# Design review: a minibinder for ribosomal protein eS12

The target is small ribosomal subunit protein eS12.

Target sequence: MAEEGIAAGGVMDVNTALQEVLKTALIHDGLARGIREAAKALDKRQAHLCVLASNCDEPMYVKLVEALCAEHQINLIKVDDNKKLGEWVGLCKIDREGKPRKVVGCSCVVVKDYGKESQAKDVIEEYFKCKK

Starting binder sequence: LLEKARRVRARLNYLPIVEAIRLGHEVADEIDRRLEELEREDGDIDEISRLFYAKERIMVIVLPRERERRNQ

The two are predicted to dock like this:
Amino acid sequence: MAEEGIAAGGVMDVNTALQEVLKTALIHDGLARGIREAAKALDKRQAHLCVLASNCDEPMYVKLVEALCAEHQINLIKVDDNKKLGEWVGLCKIDREGKPRKVVGCSCVVVKDYGKESQAKDVIEEYFKCKK
Amino acid sequence: LLEKARRVRARLNYLPIVEAIRLGHEVADEIDRRLEELEREDGDIDEISRLFYAKERIMVIVLPRERERRNQ
């Protein structure tokens, strides 16, 4: 089976895999949340993956993140909602019913430590191999 | 703290580059200390959001200058 030929039916989709990767990394304290922490992780060569929310209405922010990832040759994946990203990386309050009540928007997250090997990590790595 | 961050943000383009970098990181450190307190206290999520955003607004100015200076 060709690596770029794998469809969602064969493995979990990229969006679901990203959510699982971020959750696992959060549990192992392997996330840098926000541009300051992300840049520091990139400079120390601790970054394995960068996530950028594309609904950021600050073109300088997007430009900076893209430039940092290009400079350090770090894989960059974009999501469409900084509130969803904030929720996935634990910047939220959970209500008494167990659902996110309020979320801090986060436009940039870097994975420093995936934590554990997982199908989700493999899906993300395969995604980037097919793109490059 | 938020008002201090706003005043600092407004000044960053008018300060010498070394002073702007130092001041930006100083305020970001103050914000991080406050954010740690709020997380420990299960504090107001709206205040957390405003502080996080204020830090991001400062760093989007500071980090490019710091990186450019370092690479030169």

Every structure and effect described here comes from computational prediction, not from measurement.

## The surface around target V104, K93 and K102

I'd call F52L a loser for predicted binding. In the starting design, F52 on the binder's third helix rests against target R33, G34, V104 and C106. Leucine only grazes V104, and binder E56 also loses its contact with target G34. A broad aromatic ring probably spans this patch in a way that the smaller, branched side chain cannot. The starting sequence remains the working design.

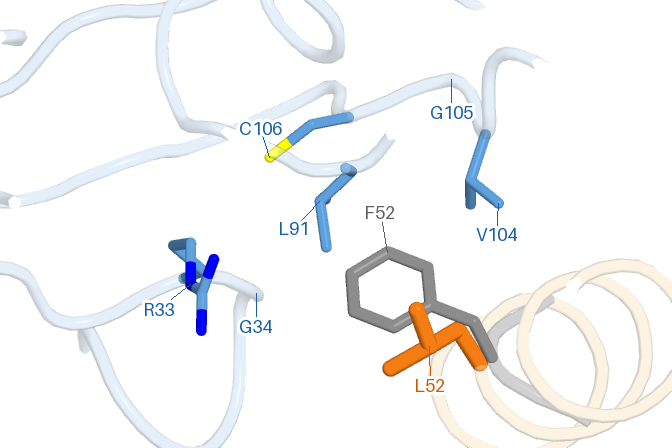
F52L beside target R33, G34, V104 and C106, with the old side chain in gray, the new one in orange and target residues in blue. The close-ups each come from a single predicted structure, whose polar contacts are dashed; the text follows the consensus of the predictions, so the two can differ.

D42Y has essentially no effect on predicted binding and is not kept. D42, in the binder loop before the third helix, forms a salt bridge with target K93, whereas tyrosine finds no lasting partner. The charge pair seems dispensable, perhaps because water competes well for both groups.

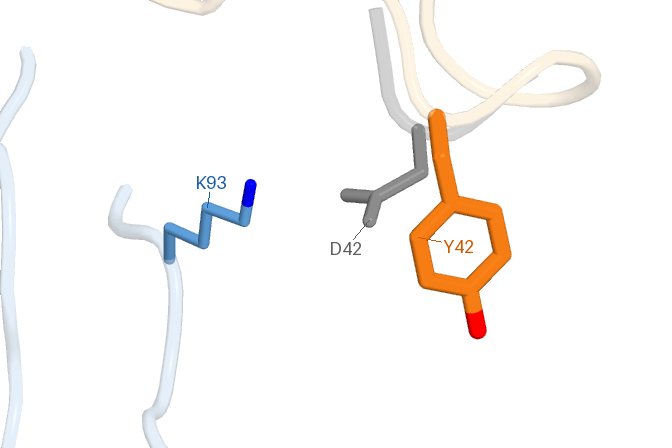
D42Y shown with target K93.

For D46Q, the computed verdict is neutral for binding. Glutamine gives up the salt bridge between this third-helix position and target K102, while binder G43 gains a backbone hydrogen bond to target K93. Either the new bond offsets the loss or the bridge contributes little. The working design keeps D46.

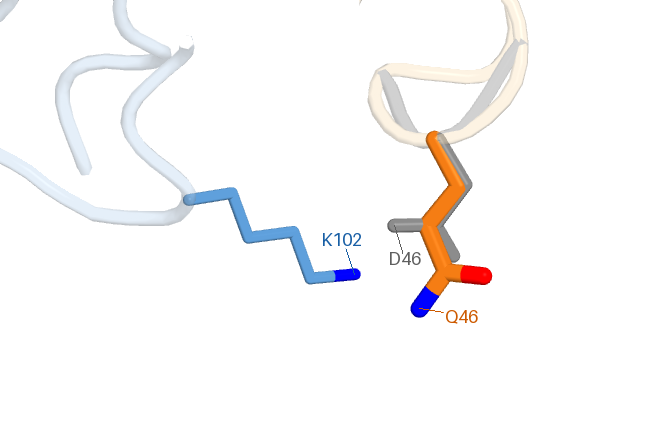
D46Q shown with target K102.

The I45E mutant's predicted binding parallels that of the working design. Near the start of the third helix, I45 touches target C92, K93, K102 and V104. Glutamate retains only the two lysines but adds a salt bridge to K93, so charge attraction may make up for the lost nonpolar contact. I45 stays.

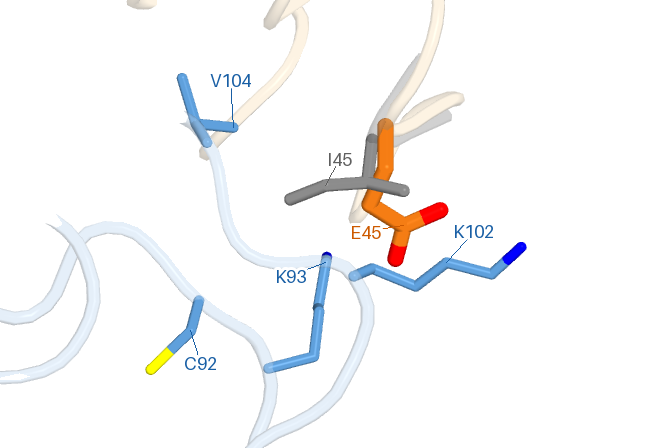
I45E among target C92, K93, K102 and V104.

## The target helices carrying R36, Y61 and E71

I'd count M59L as a loss for modelled binding, and it is dropped. M59, in the binder's third helix, lies against target R36. Leucine touches both R36 and target I35, but the second helix loses two contacts with R36: the backbone hydrogen bond from binder H25 and the packing of binder A28. Flexible methionine may accommodate the arginine in a position that suits those other partners.

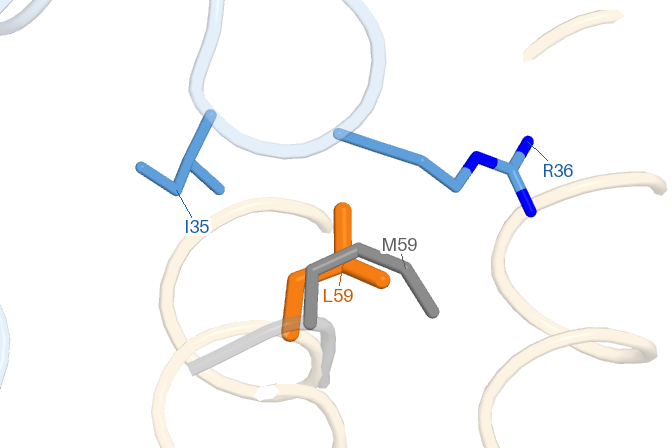
M59L beside target I35 and R36.

R67A leaves predicted binding about where it is. Toward the end of the third helix, R67 leans on target L68 and pairs with target E71, and alanine holds neither contact. Since nearly the whole side chain can go at no evident cost, these interactions appear to be minor. The mutation is not carried forward.

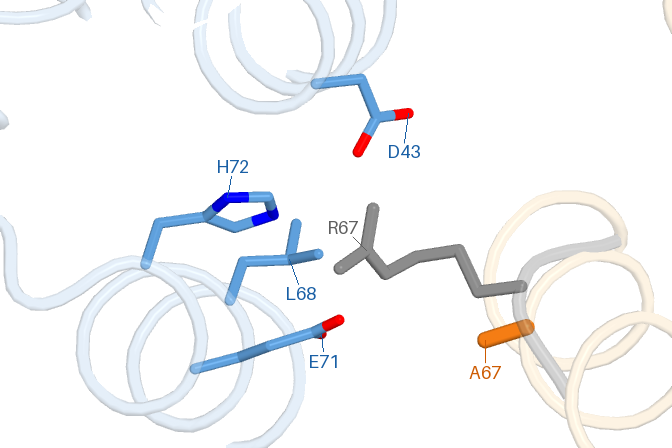
R67A with target D43, L68, E71 and H72.

The change R70K is judged neutral for predicted binding. Lysine preserves the salt bridge from the end of the third helix to target D43, consistent with one long, positive side chain standing in for another. The working design retains R70.

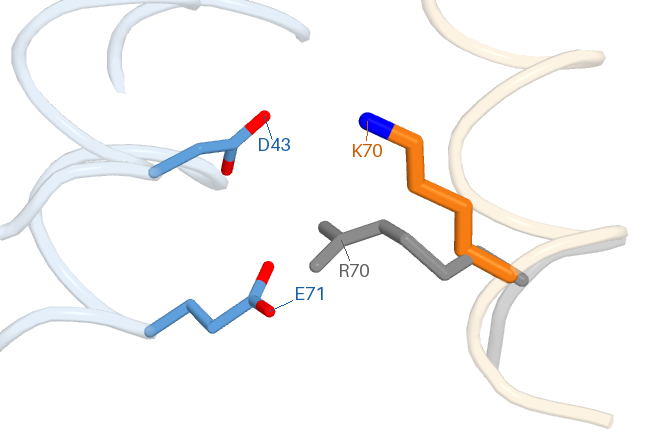
R70K with target D43 and E71.

In predicted binding, the E56L mutant falls far below the working design and is discarded. E56, midway along the third helix, fits against target G34, I35 and Y61 and makes hydrogen bonds to the I35 backbone and to Y61. A leucine side chain can form neither bond, which plausibly accounts for the loss. The mutant cannot be placed reliably on the target, so its own contacts are unknown.

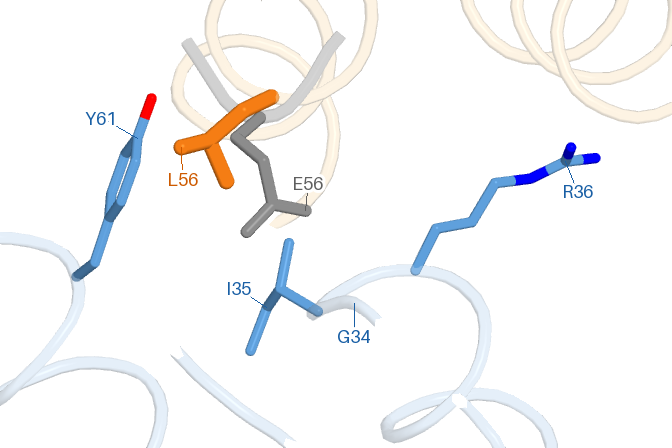
E56L with target G34, I35, R36 and Y61.

I'd call D32E neutral for expected binding. On the second helix, D32 forms a salt bridge with target R36 while sitting near the like charge of target E37. Glutamate keeps both relationships and adds packing against R36, and binder D42 and G43 gain backbone hydrogen bonds to target K93. The contacts do not explain why these additions bring no benefit. D32 stays.

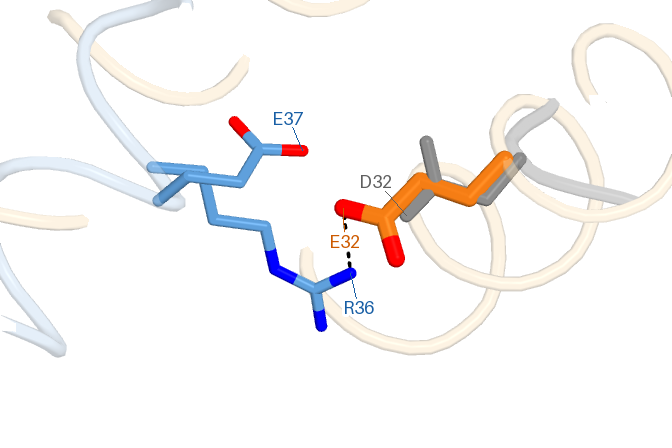
D32E beside target R36 and E37.

## Target lysines K93 and K102, and the edge at E71

D46L weakens predicted binding and is not adopted. Leucine trades the salt bridge to target K102 for packing against K93 and K102, and the binder shifts on the target. Binder Y53, R57 and I61 gain contacts with target V104, D57 and E58, respectively, but binder I45 leaves target K102 and V104, and binder H25 loses its backbone hydrogen bond to target R36. Because D46Q removes the same charge harmlessly, the likelier cause is the nonpolar side chain and the rearrangement that comes with it.

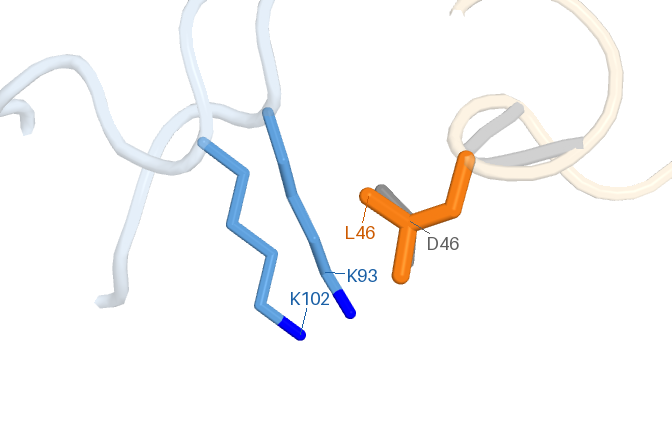
D46L near target K93 and K102, with the old binder laid onto the new pose.

For R67K, the modelled verdict on binding is neutral. Lysine keeps the positive charge but only brushes target E71, without arginine's salt bridge or its contact with target L68. As with alanine, this suggests that position 67 bears little load. The working design is unchanged.

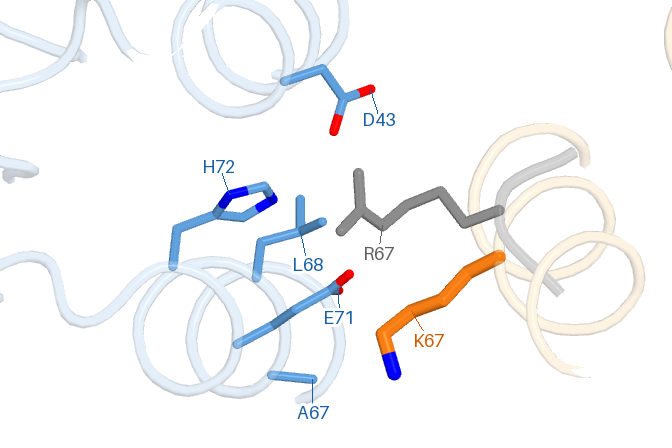
R67K with target A67, L68, E71 and H72.

The I45L mutant's computed binding is on a par with the working design's, so isoleucine remains. Leucine stays against target K93 and K102 while losing target C92 and V104. Glutamate gives up the same two contacts without penalty, so neither seems essential at this position.

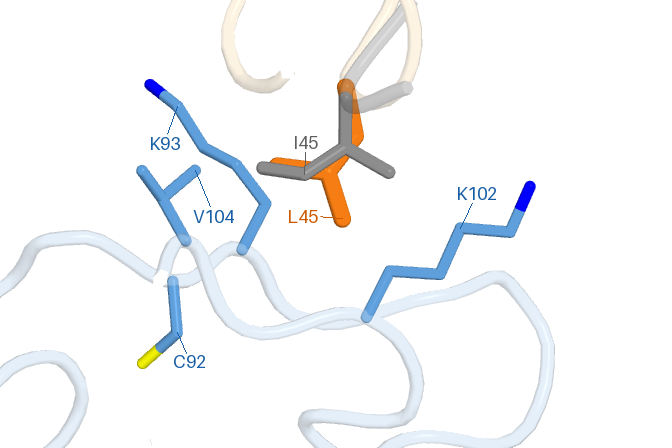
I45L among target C92, K93, K102 and V104.

## The helix face at target M60, Y61 and L64

I'd call P64L a winner for predicted binding. In the binder's third helix, P64 touches only target L64, whereas leucine reaches both target M60 and target L64. The wider hydrophobic contact probably helps, and so may the removal of a proline, which lacks the backbone NH used in helical hydrogen bonding. The gain comes even though binder R67 leaves target L68 and binder R70 loses its salt bridge to target D43. The P64L mutant becomes the working design.

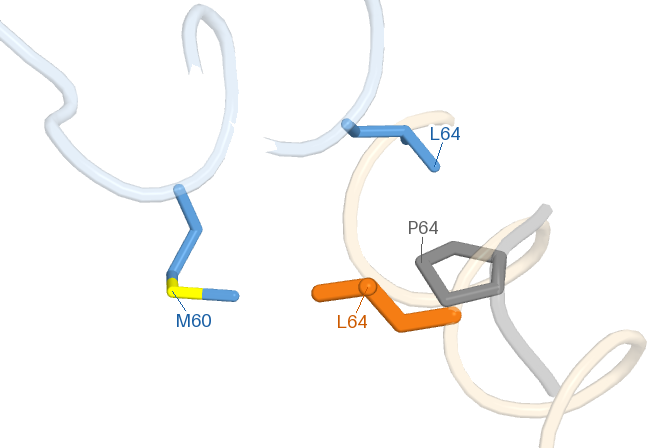
P64L beside target M60 and L64.

E56Y reduces predicted binding relative to this new working design. Tyrosine loses glutamate's hydrogen bonds to target I35 and Y61. It bonds instead to target D57 and the backbone of D57 and E58, and lies against target E58, Y61 and S107. Binder R9 and R57 also gain contacts with target E58, and binder Y53 with target D57. These additions apparently cannot replace glutamate's particular interactions, and E56 is retained.

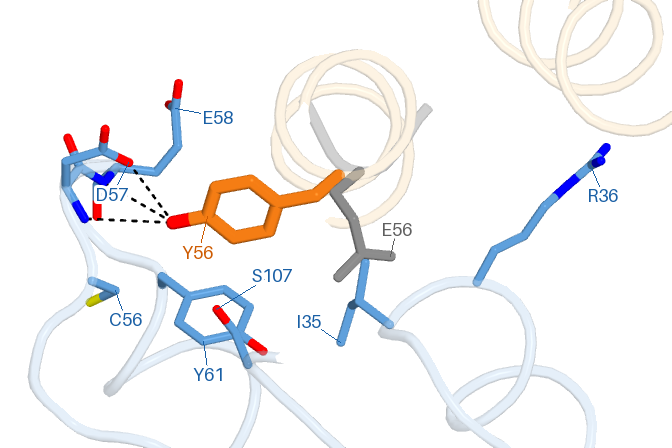
E56Y with target I35, D57, E58, Y61 and S107.

## Across the site from target V104 to I35 and L64

The change I48D is predicted to destabilize binding and is set aside. At this third-helix position, isoleucine and aspartate both only skim target V104, but in the mutant binder I45 loses its packing against target K93 and binder S49 loses target V104. A short, charged side chain with low helix propensity may unsettle this stretch, particularly beside a nonpolar surface.

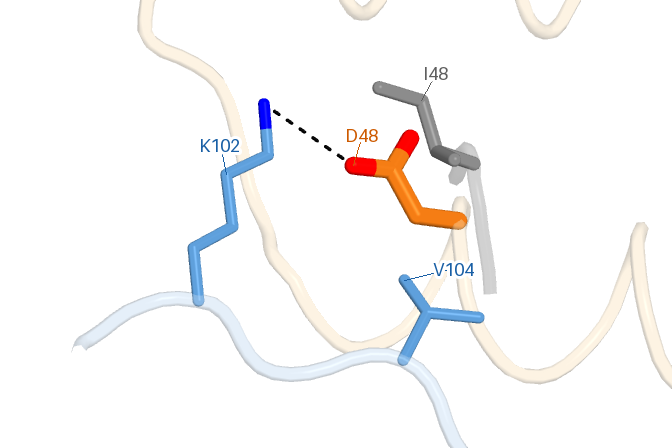
I48D near target K102 and V104.

The L64W mutant roughly matches the working design in modelled binding. Like leucine, tryptophan covers target M60 and L64, and it adds contact with target K63 and a hydrogen bond to the M60 backbone. Leucine may already supply what is useful here, namely a helix-compatible residue that reaches both hydrophobic partners. The binder keeps L64.

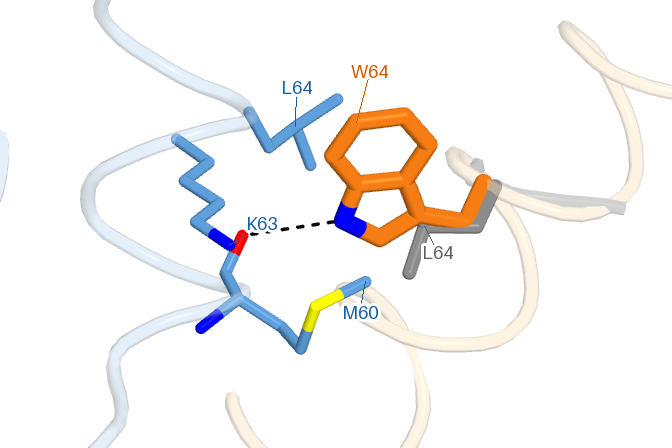
Binder mutation L64W with target M60, K63 and L64.

I'd rate E56Q a loser for predicted binding, so glutamate stays. Glutamine is almost the same size, yet it keeps only the packing against target Y61, losing both hydrogen bonds and the contacts with target G34 and I35. Together with the leucine and tyrosine results, this points to the carboxylate itself. Both of its oxygens accept hydrogen bonds, whereas glutamine is uncharged and replaces one with a donor.

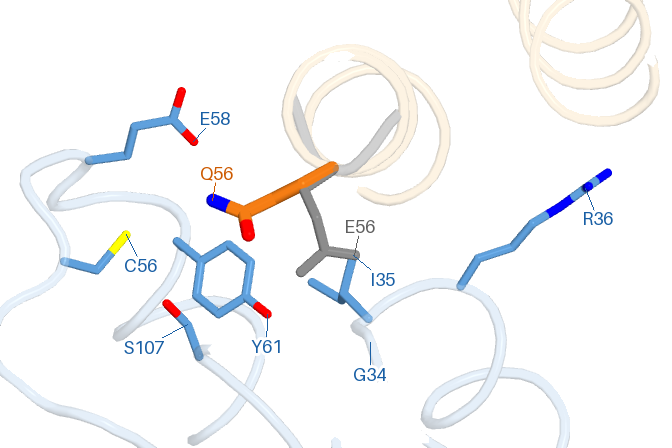
E56Q with target G34, I35, R36 and Y61.

L63A weakens computed binding and is not kept. From the third helix, L63 nestles among target I35, A39 and L64. Alanine scarcely reaches target L64, binder E56 loses its packing against target I35, and binder K55 comes near the like charge of target R36. The salt bridge from binder R70 to target D43 returns, but evidently does not compensate. Leucine's bulk probably fills this hydrophobic patch and helps seat the helix.

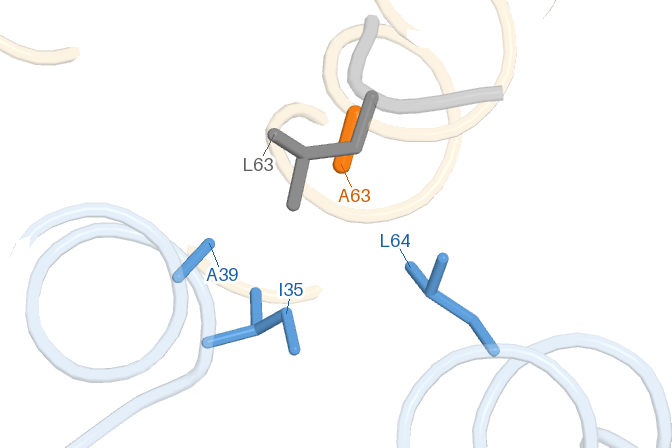
L63A with target I35, A39 and L64.

For I48Y, the predicted verdict is stabilizing for binding. Where isoleucine makes only glancing contact with target V104, tyrosine lies against both V104 and target L91. Its longer aromatic side chain likely closes a gap over this nonpolar surface, which neither isoleucine nor aspartate spans. I48Y joins P64L in the working design.

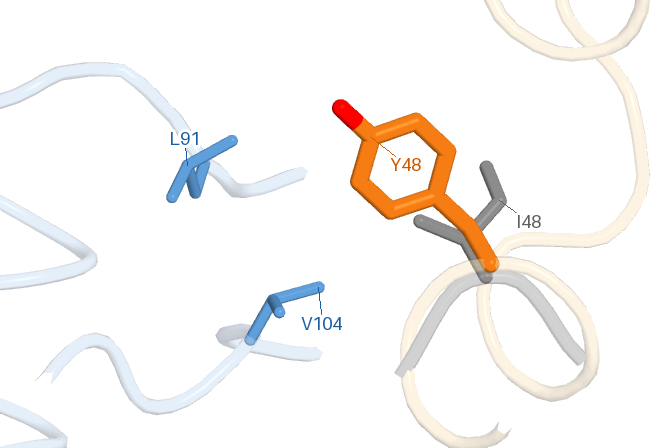
I48Y beside target L91 and V104.

## The whole interface

The best design overall is P64L/I48Y. It is predicted to bind far better than the starting design, and its interface is modelled with confidence.

Final binder sequence: LLEKARRVRARLNYLPIVEAIRLGHEVADEIDRRLEELEREDGDIDEYSRLFYAKERIMVIVLLRERERRNQ

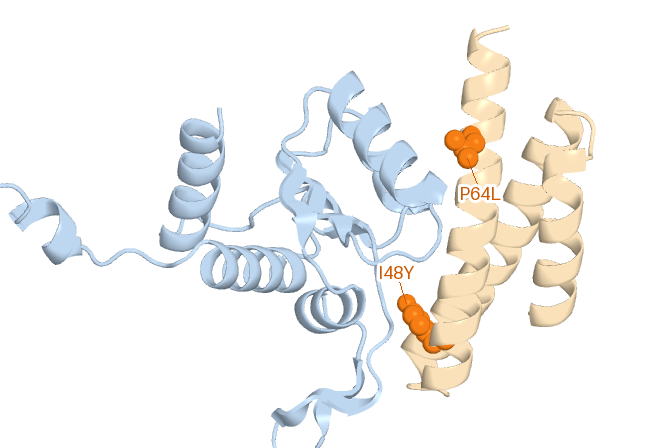
The final complex, with the target in pale blue, the binder in pale orange and the side chains that differ from the start as orange spheres.

The predictions favor a binder whose third helix presents one specific polar residue between two hydrophobic patches. That residue is glutamate at position 56, hydrogen-bonded to target Y61 and the backbone of target I35. On one side, aromatic residues at binder positions 48 and 52 cover the surface around target L91, V104 and C106. On the other, binder L63 fills the space among target I35, A39 and L64, while position 64 prefers a sizeable hydrophobic residue over target M60 and L64, with leucine doing as well as tryptophan. Methionine is favored over leucine at position 59, next to target R36. Binder H25, A28, D29 and D32 also contact that arginine, though their individual importance is not established.

Peripheral positions appear more forgiving. The salt bridges from binder positions 42, 46 and 67 can each be lost without a clear predicted cost, position 45 accepts glutamate or leucine, and positions 32 and 70 tolerate swaps that preserve charge. The predictions argue against replacing E56, even with glutamine, and against shrinking F52 or L63. They also disfavor proline at 64, aspartate at 48 and leucine at 46. Extra contacts alone are a poor guide: the favored mutations extend nonpolar coverage while leaving the hydrogen bonds of binder E56 intact.